# Exploring a minibinder for a DUF5615 protein

The target is a DUF5615 domain-containing protein from Neopusillimonas.

Target sequence: MPEHKLFIDECLSPKLVQHAIKAGFYHTTCVRDRGLSGISDAKLAQLLAKENYILITHNSIDFRGHPPGSGGLYKHLAIHSGLICLNSELTISRAIMTELFSAALNKLIELPDLINHAMEVTLKADHTIEIMIYELSSHSDF

Starting minibinder: QKLSEAEKVAKAVLEKYSGVSPDDKEKVSELFDLLEKLSTEEINSLYNGVKNGKSKEIIKELAKAALRIKRRKQ

Predicted structure:
């Protein structure tokens, strides 16, 4: 299994750290465990690119813009280790976020890396889970 | 204004390799070797400072390849 370093954003439960470790992602950490409570999203994005962590968040718009991939903080990075956005078209709960996180991990096991990509894991209104992966990074039109 | 040591190296790299064609295998290999020595933070700073769009995208593609190689060695 490829080694993926996961970083759980402050908007998600810290309990997801142990969930990921039990699933074999042994380098998982979070904002609280790193002593980074209150860090700005901009500083977090720079730190995670520097330390080669995949960011897991449900505060998706700040990191990848709206509509998805149109902007956000990750659009300003030429190179990063990846972004995973957990989204729901239905009511959000901790149980739903955990289910989406599990689906993300199961997909991530299949991948060698998530370098310069975003993964969207979305609970759809019809109660299915949709996973979309696309390139998200800074680029220049020439 | 003061540049970091990494930014000074990156500027020198770009001045040497400005206009590098993807088909110029020797220069691409040289650029790859130099990028492999840079941290991700240095590469992002370099990319943001480069004005030539073609050069920016070559740097990005080589840097992604270098990062993948570094990950596999760990």
């Amino acid at each position: 299994m490829p080694e993926h370093k996961l970083f759980i954003d402050e908007c998600l439960s810290p309990k997801l750290v142990q969930h990921a470790i039990k699933a074999g992602f042994y380098h998982t950490t979070c904002v609280r465990d790193r002593g980074l409570s209150g860090i700005s999203d901009a500083k977090l994005a720079q730190l995670l690119a520097k330390e080669n962590y995949i960011l897991i968040t449900h505060n998706s718009i700040d990191f990848r813009g709206h509509p998805p991939g149109s902007g956000g903080l990750y659009k300003h990075l030429a190179i990063h280790s990846g972004l995973i956005c957990l989204n729901s078209e239905l009511t959000i709960s901790r149980a739903i976020m955990t289910e989406l996180f599990s689906a993300a991990l199961n997909k991530l096991i299949e991948l060698p890396d998530l370098i310069n990509h975003a993964m969207e894991v979305t609970l759809k209104a019809d109660h299915t889970i949709e996973i979309m992966i696309y390139e998200l990074s800074s680029h220049s039109d020439f | 204004q003061k540049l970091s040591e990494a930014e000074k190296v990156a500027k020198a790299v770009l001045e040497k390799y400005s206009g590098v064609s993807p088909d110029d295998k020797e220069k691409v290999s040289e650029l790859f070797d130099l990028l492999e020595k840079l941290s991700t933070e240095e590469i992002n700073s370099l990319y943001n400072g480069v004005k030539n769009g073609k050069s920016k995208e070559i740097i990005k593609e080589l840097a992604k390849a270098a990062l993948r190689i570094k990950r596999r060695k760990q």

Every structure and every change in binding described here is a computed prediction, not a measurement.

## Candidate 1

Could Asn44Ser/Lys54Tyr strengthen the starting binder's hold on the target?

Prediction: No, it likely weakens binding greatly.

Binder Asn44 hydrogen-bonds to the backbone of target Ala78 and Ile79, while binder Lys54 rests against target Phe142. Serine may be too short for those bonds, but the candidate has no reliable pose to check. The starting design remains the running best.

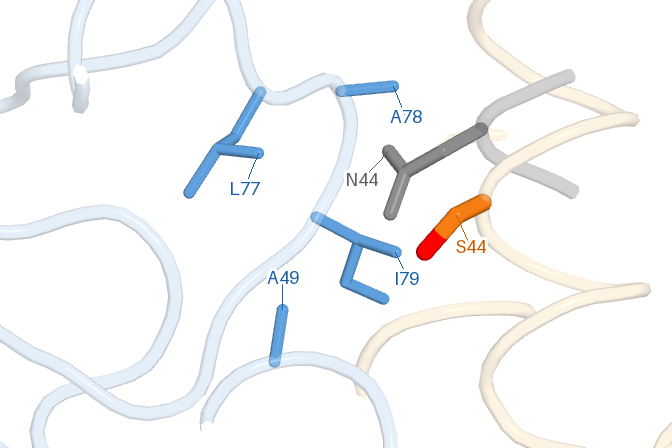
Asn44Ser near target Ala78 and Ile79, with the old side chain gray, the new one orange and target residues blue. In every panel, a dashed line is a polar contact in that particular model; a bond that most other predictions lack is treated as absent in the text.

## Candidate 2

Lys60Arg/Ala63Val would impair recognition of the target. True?

Prediction: True, recognition is expected to suffer badly.

Binder Lys60 lies against target Ala78 and hydrogen-bonds to target Ser137 and the Ser138 backbone. Binder Ala63 just grazes target Ile79. Both substitutions add bulk and may crowd this patch, though the new contacts are uncertain. Neither is kept.

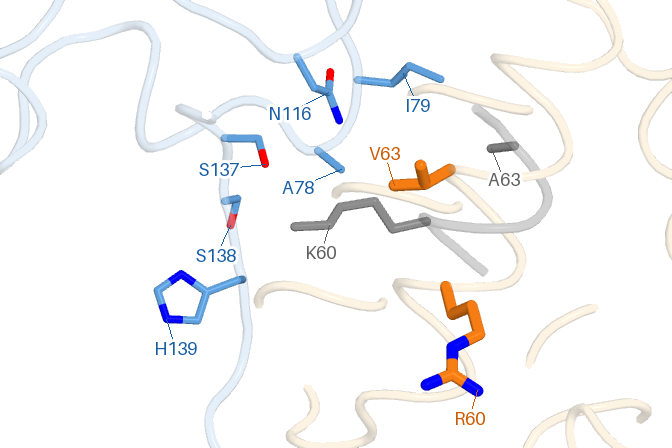
Lys60Arg/Ala63Val overlaid on the earlier pose, beside target Ala78, Ile79, Ser137 and Ser138.

## Candidate 3

True or false: Leu31Ile/Gly53Pro would cost the binder some binding?

Prediction: True, modelled binding drops.

Binder Leu31 has no consistent target contact, and binder Gly53 only brushes target Ser140 and Phe142, so the old contacts explain little. Proline could distort the binder's fourth helix, but no dependable pose confirms it. The pair is dropped.

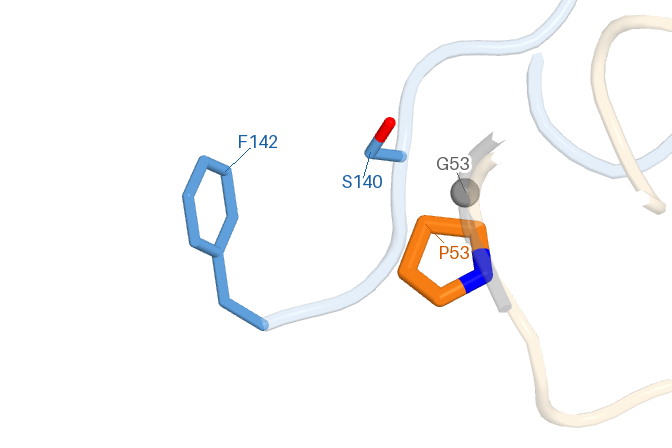
Gly53Pro beside target Ser140 and Phe142.

## Candidate 4

Tighter or looser binding after Tyr47Arg/Leu67Gln?

Prediction: Much looser in the model.

Binder Tyr47 sits against target Ala78 and Ser138, bonding to the target backbone at Ser138 and Ser140. Binder Leu67 meets target Ile79 and Ile115. The new arrangement is unresolved, but charged or polar replacements plausibly suit the nonpolar partners poorly. The running best stands.

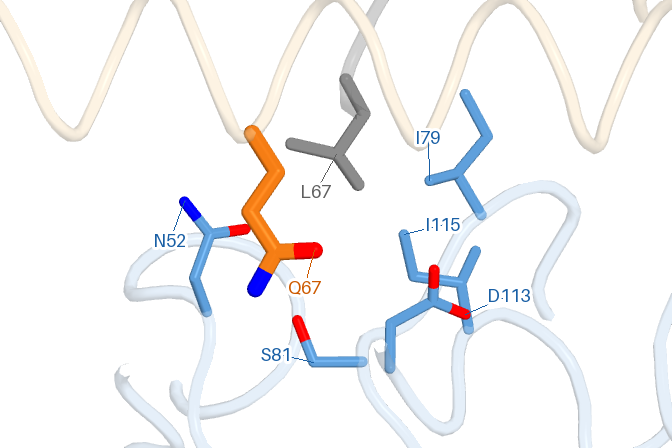
Leu67Gln near target Ile79 and Ile115.

## Candidate 5

How does Lys54Ile/Arg71Phe change binding?

Prediction: It likely erodes binding severely.

Binder Lys54 touches target Phe142, while binder Arg71 leans on target Asp113 and hydrogen-bonds to the target's Glu3 backbone. The substitutions remove two positive charges, and a phenyl ring cannot donate that bond. Either loss could matter, although no convincing pose emerges. Both substitutions are discarded.

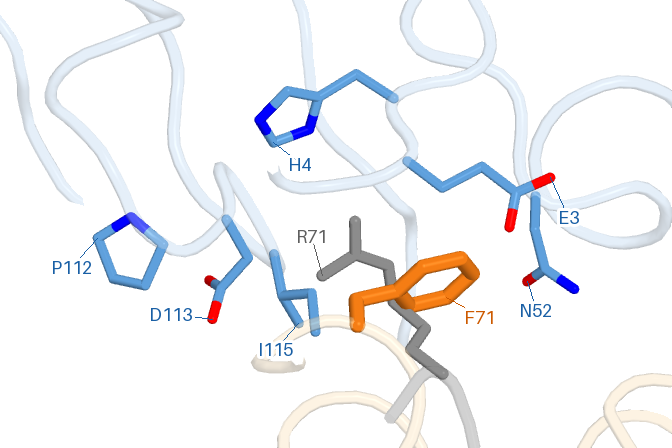
Arg71Phe near target Glu3, Pro112 and Asp113.

## Candidate 6

If we make Lys56Met/Arg71Ser, do we lose affinity?

Prediction: Yes, predicted affinity falls steeply.

Binder Lys56 contacts target Ser140, and methionine offers similar length without the charge. Serine at binder position 71 probably cannot span the distance to target Glu3 and Asp113 as arginine does. The candidate's placement is uncertain, and it is set aside.

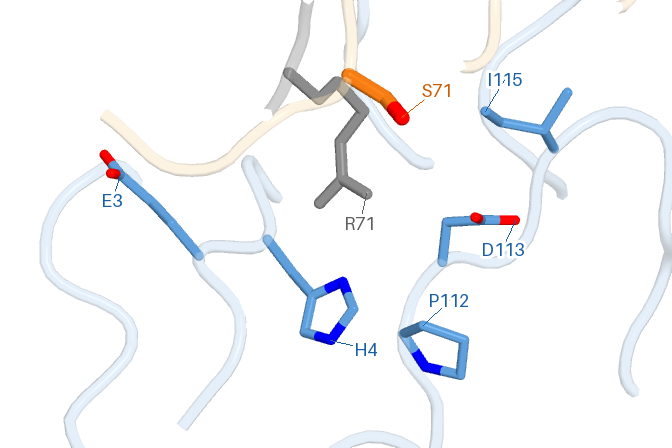
Arg71Ser overlaid on the earlier pose, near target Glu3 and Asp113.

## Candidate 7

Could Lys56Gln/Glu57Tyr boost binding to the target?

Prediction: No, it likely reduces binding sharply.

Both original residues face the target's tail: binder Lys56 meets target Ser140, while binder Glu57 bonds to that serine's backbone and lies against target His139 and Phe142. A bulky tyrosine may not reproduce this fit, though there is no trustworthy pose to inspect. Nothing carries forward.

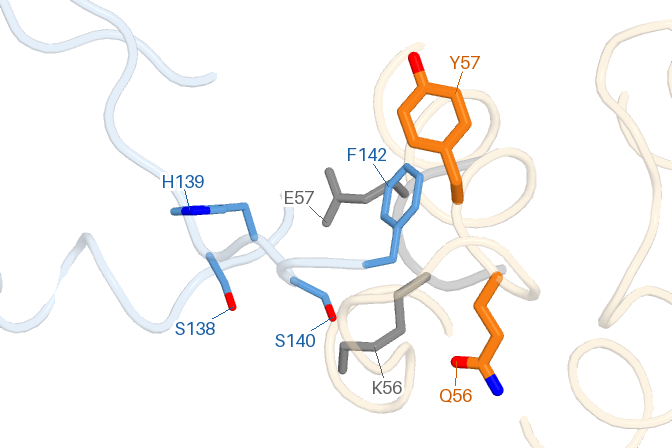
Lys56Gln/Glu57Tyr overlaid on the earlier pose, beside target His139, Ser140 and Phe142.

## Candidate 8

Glu57Lys/Lys64Arg would impair recognition. Is that true?

Prediction: True, modelled recognition is far poorer.

The first substitution reverses a charge facing the target's tail. The second keeps the charge of binder Lys64, which forms a salt bridge with target Glu135, but may fit less well among target Ile79, Ile115 and Asn116. The new contacts are unknown, and the running best is unchanged.

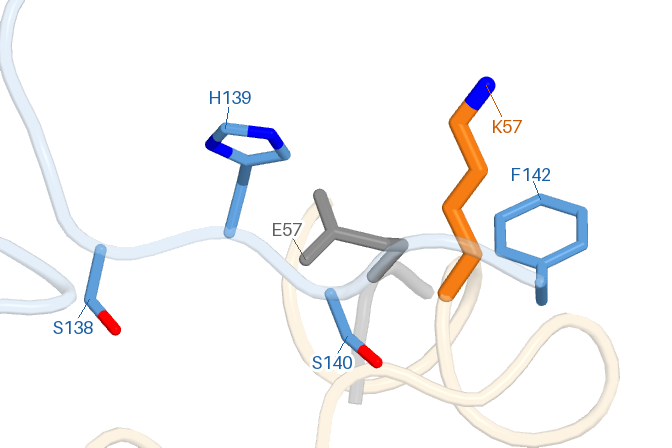
Glu57Lys overlaid on the earlier pose, beside target His139, Ser140 and Phe142.

## Candidate 9

True or false: Tyr47Phe/Ala63Leu would give up some binding?

Prediction: True, and the computed loss is large.

Phenylalanine keeps the ring of binder Tyr47 but lacks the hydroxyl that presumably bonds to the target's Ser138 and Ser140 backbone. Leucine adds bulk where binder Ala63 skims target Ile79. Either could be responsible, and no settled pose distinguishes them. Neither is retained.

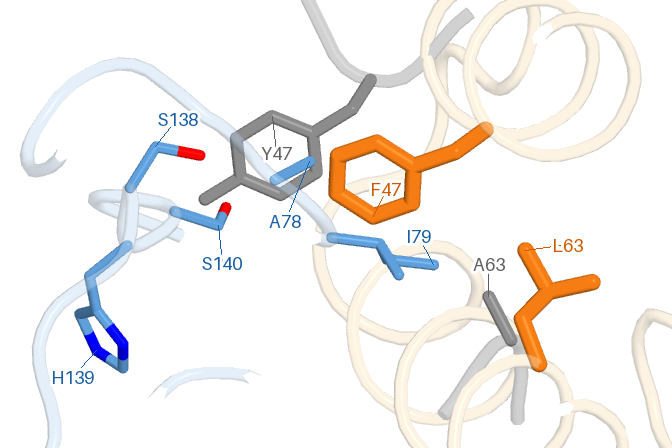
Tyr47Phe/Ala63Leu near target Ala78, Ile79, Ser138 and Ser140.

## Candidate 10

Is binding tighter or looser with Thr40Ser/Arg71His?

Prediction: Likely far looser.

Binder Thr40 rests on target Ile79, and serine removes a methyl group there. Histidine is shorter than binder Arg71 and mostly uncharged, so it may engage target Glu3 and Asp113 less well. Without a credible pose these remain guesses. The starting design stays.

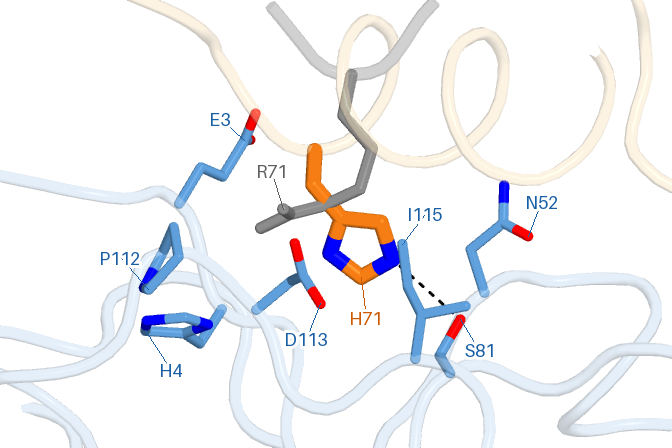
Arg71His near target Glu3, Pro112 and Asp113.

## Candidate 11

Briefly, what does Ile43Ala/Lys64Asp do to binding?

Prediction: It is expected to erode binding heavily.

Alanine trims away much of the side chain that binder Ile43 presents to target Ile79. Aspartate puts a negative charge where binder Lys64 pairs with target Glu135. Lost packing and charge repulsion are both plausible, though the complex cannot be modelled confidently. The pair is rejected.

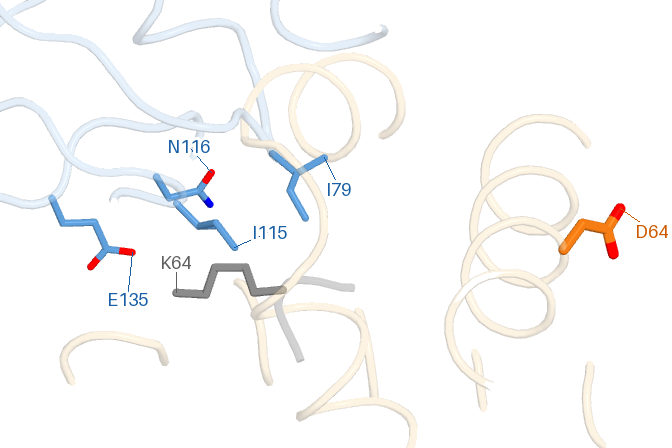
Lys64Asp overlaid on the earlier pose, near target Ile115, Asn116 and Glu135.

## Candidate 12

If we make Tyr47Leu/Glu57Lys, does affinity fall?

Prediction: Yes, computed affinity falls.

Binder Tyr47 and Glu57 both hydrogen-bond to the backbone of target Ser140. Leucine's side chain cannot make such a bond and lysine reverses the glutamate's charge, so the hold on the target's tail may suffer. No clear pose results, and neither substitution advances.

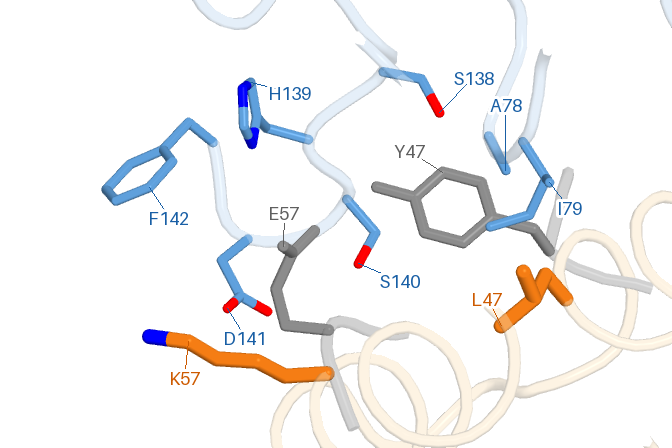
Tyr47Leu/Glu57Lys near target Ala78, Ser138, Ser140 and Phe142.

## Candidate 13

Could Lys54Gln/Ala63Gly strengthen binding?

Prediction: Yes, it likely boosts binding greatly.

Binder Gln54 lies against target Phe142 as the lysine does, and binder Gly63, like alanine, only grazes target Ile79. Binder Tyr47 even loses its bond to the target's Ser138 backbone, so the contacts do not explain the gain. Less bulk at position 63 may help, consistent with the valine and leucine candidates, but neither substitution is tested alone. Both enter the new running best.

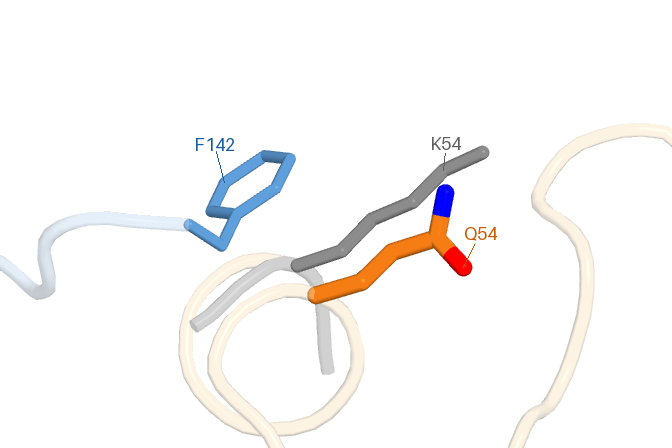
Lys54Gln beside target Phe142.

## Candidate 14

Gln54Lys/Glu57Lys would impair recognition of the target. True?

Prediction: True, recognition is expected to weaken.

The restored binder Lys54 only brushes target Phe142. Binder Lys57 loses the glutamate's bond to the target's Ser140 backbone and most of its contact with target Phe142. Looser contact with the tail probably accounts for the decline. Candidate 13 remains the running best.

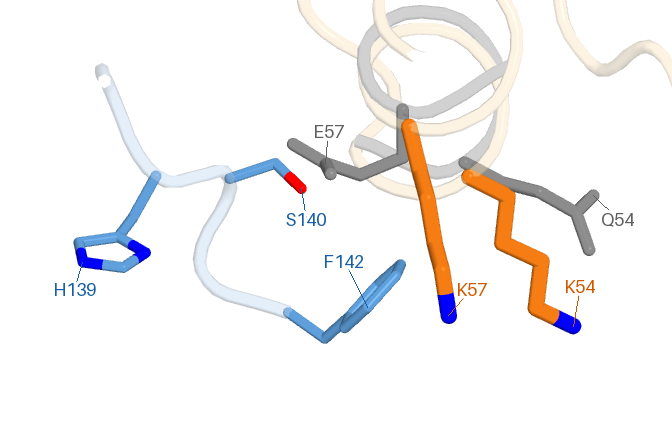
Gln54Lys/Glu57Lys beside target His139, Ser140 and Phe142.

## Candidate 15

True or false: Tyr17Phe/Asp23Glu would cost the binder some binding?

Prediction: False, it gains binding in the model.

Binder Tyr17, in a loop, has no lasting target contact, whereas Phe17 settles against target Phe142. Binder position 23 makes no regular target contact with either side chain. The new aromatic pairing is a plausible explanation, although its effect is not isolated. Both substitutions join the running best.

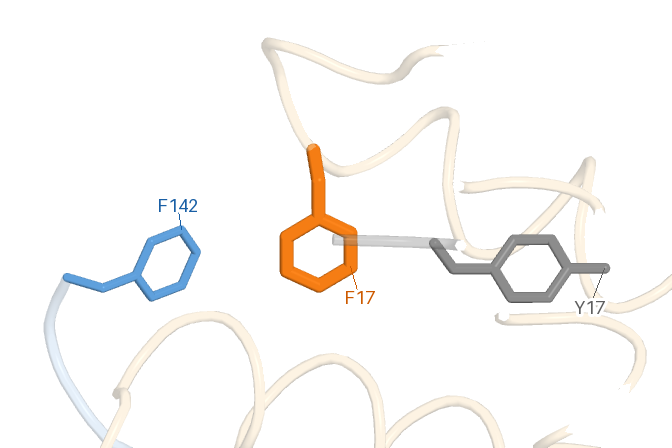
Tyr17Phe beside target Phe142, with the old binder overlaid on the new pose.

## Candidate 16

Tighter or looser after Phe17Trp/Ile43Ala?

Prediction: Much looser, as modelled.

Tryptophan may be too large for the place binder Phe17 occupies beside target Phe142. Shortening binder Ile43 probably sacrifices packing on target Ile79, a suspicion shared with candidate 11. The new pose is too uncertain to tell, and candidate 15 stays the running best.

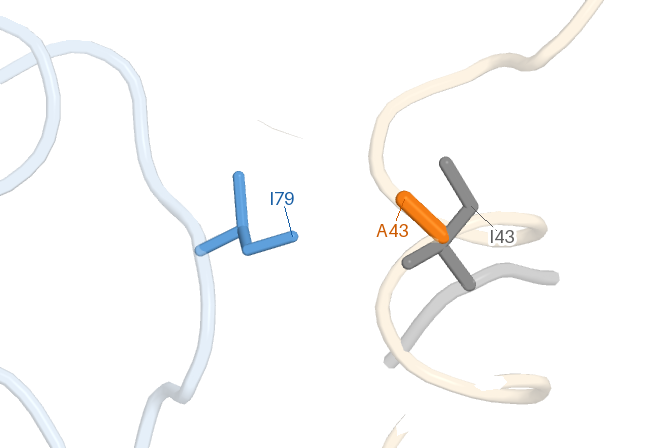
Ile43Ala beside target Ile79.

## Candidate 17

In short, how does Asn44Met/Glu57Gln change binding?

Prediction: It likely erodes binding sharply.

Binder Met44 loses asparagine's bond to the target's Ile79 backbone and only skims target Ala49, Leu77 and Ile79. Binder Gln57 gives up glutamate's bonds to target His139 and Ser140. Binder Thr40 and Ile43 also lose their packing on target Ile79, as does binder Tyr47 on target Ser138, suggesting that the disruption spreads. Neither substitution is kept.

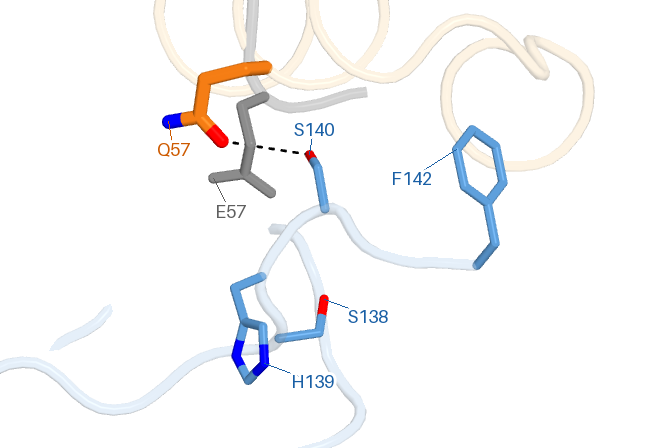
Glu57Gln beside target His139, Ser140 and Phe142.

## Candidate 18

Do we lose affinity with Gln54Arg/Gly63Lys?

Prediction: Yes, predicted affinity plunges.

Arginine adds charge where binder Gln54 meets target Phe142, and lysine puts a long side chain where binder Gly63 approaches target Ile79. Crowding would fit the other enlargements at position 63, but no reliable pose shows it. The running best holds.

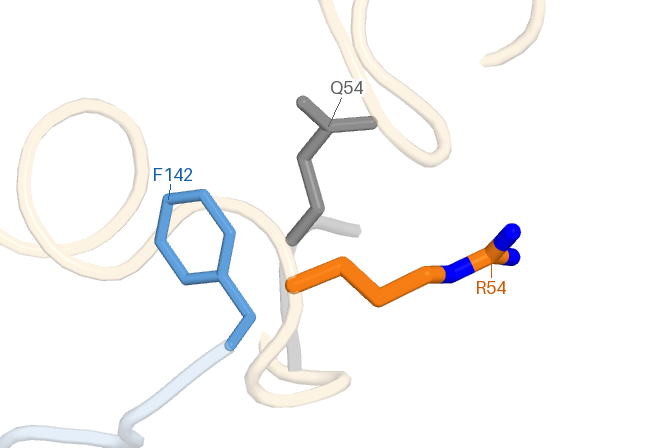
Gln54Arg overlaid on the earlier pose, beside target Phe142.

## Candidate 19

Could Gln54Tyr/Lys64His boost binding?

Prediction: No, it likely reduces binding by a wide margin.

Binder Tyr54 fails to keep glutamine's contact with target Phe142. Binder His64 loses lysine's salt bridge to target Glu135 and only grazes target Ile115 and Asn116. Binder Arg71 also loses its bond to the target's Pro112 backbone. These losses probably combine, and the pair is dropped.

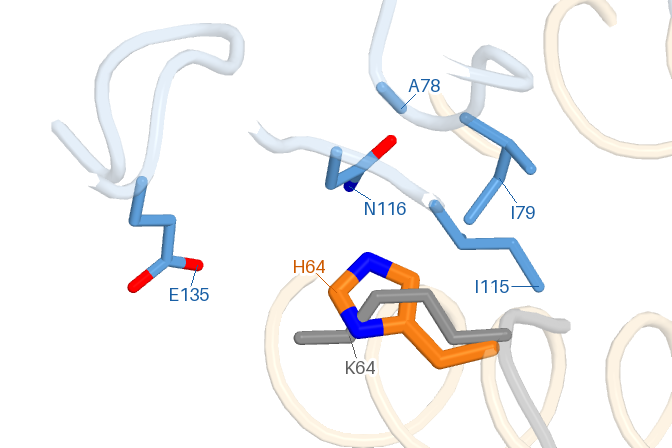
Lys64His near target Ile115, Asn116 and Glu135.

## What this target wants from a binder

The overall best is candidate 15, carrying Tyr17Phe/Asp23Glu/Lys54Gln/Ala63Gly. It is predicted to bind far better than the starting design, with a confidently modelled interface.

Final sequence: QKLSEAEKVAKAVLEKFSGVSPEDKEKVSELFDLLEKLSTEEINSLYNGVKNGQSKEIIKELGKAALRIKRRKQ

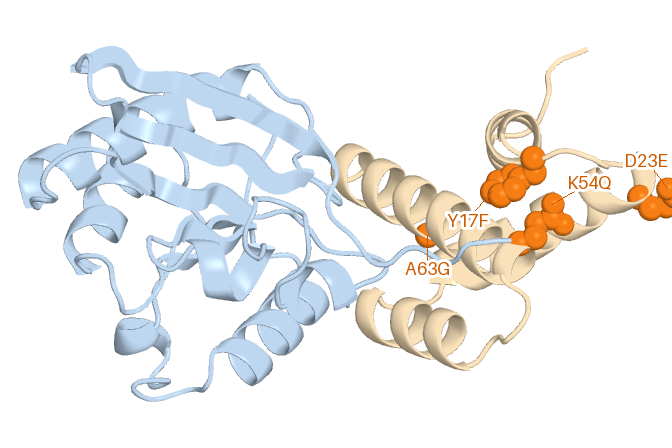
The whole final complex, with the target pale blue, the binder pale orange and side chains that differ from the start as orange spheres.

The modelled interface mainly sets the binder's third and fourth helices against target loops. Because every candidate changes two residues, preferences at single positions are inferences.

Around target Ile79 and Ile115, the predictions favor nonpolar packing from binder Thr40, Ile43 and Leu67, with the amide of binder Asn44 bonding to the target backbone.

Along the target's tail, from Ser137 to Ser140, they favor hydrogen bonds from binder Tyr47, Glu57 and Lys60. Target Phe142 is best served by a phenyl ring at binder position 17 and a neutral glutamine at 54.

The favored design also matches charges: binder Glu41 with target Lys50, binder Lys64 with target Glu135, and binder Arg68 with target Asp113, though only position 64 is varied. The long binder Arg71 reaches the target backbone at Glu3 and Pro112.

The predictions argue against bulk at binder position 63, against shortening binder Ile43 or Arg71, and against replacing the side chains that bond to the target backbone, even with close chemical relatives.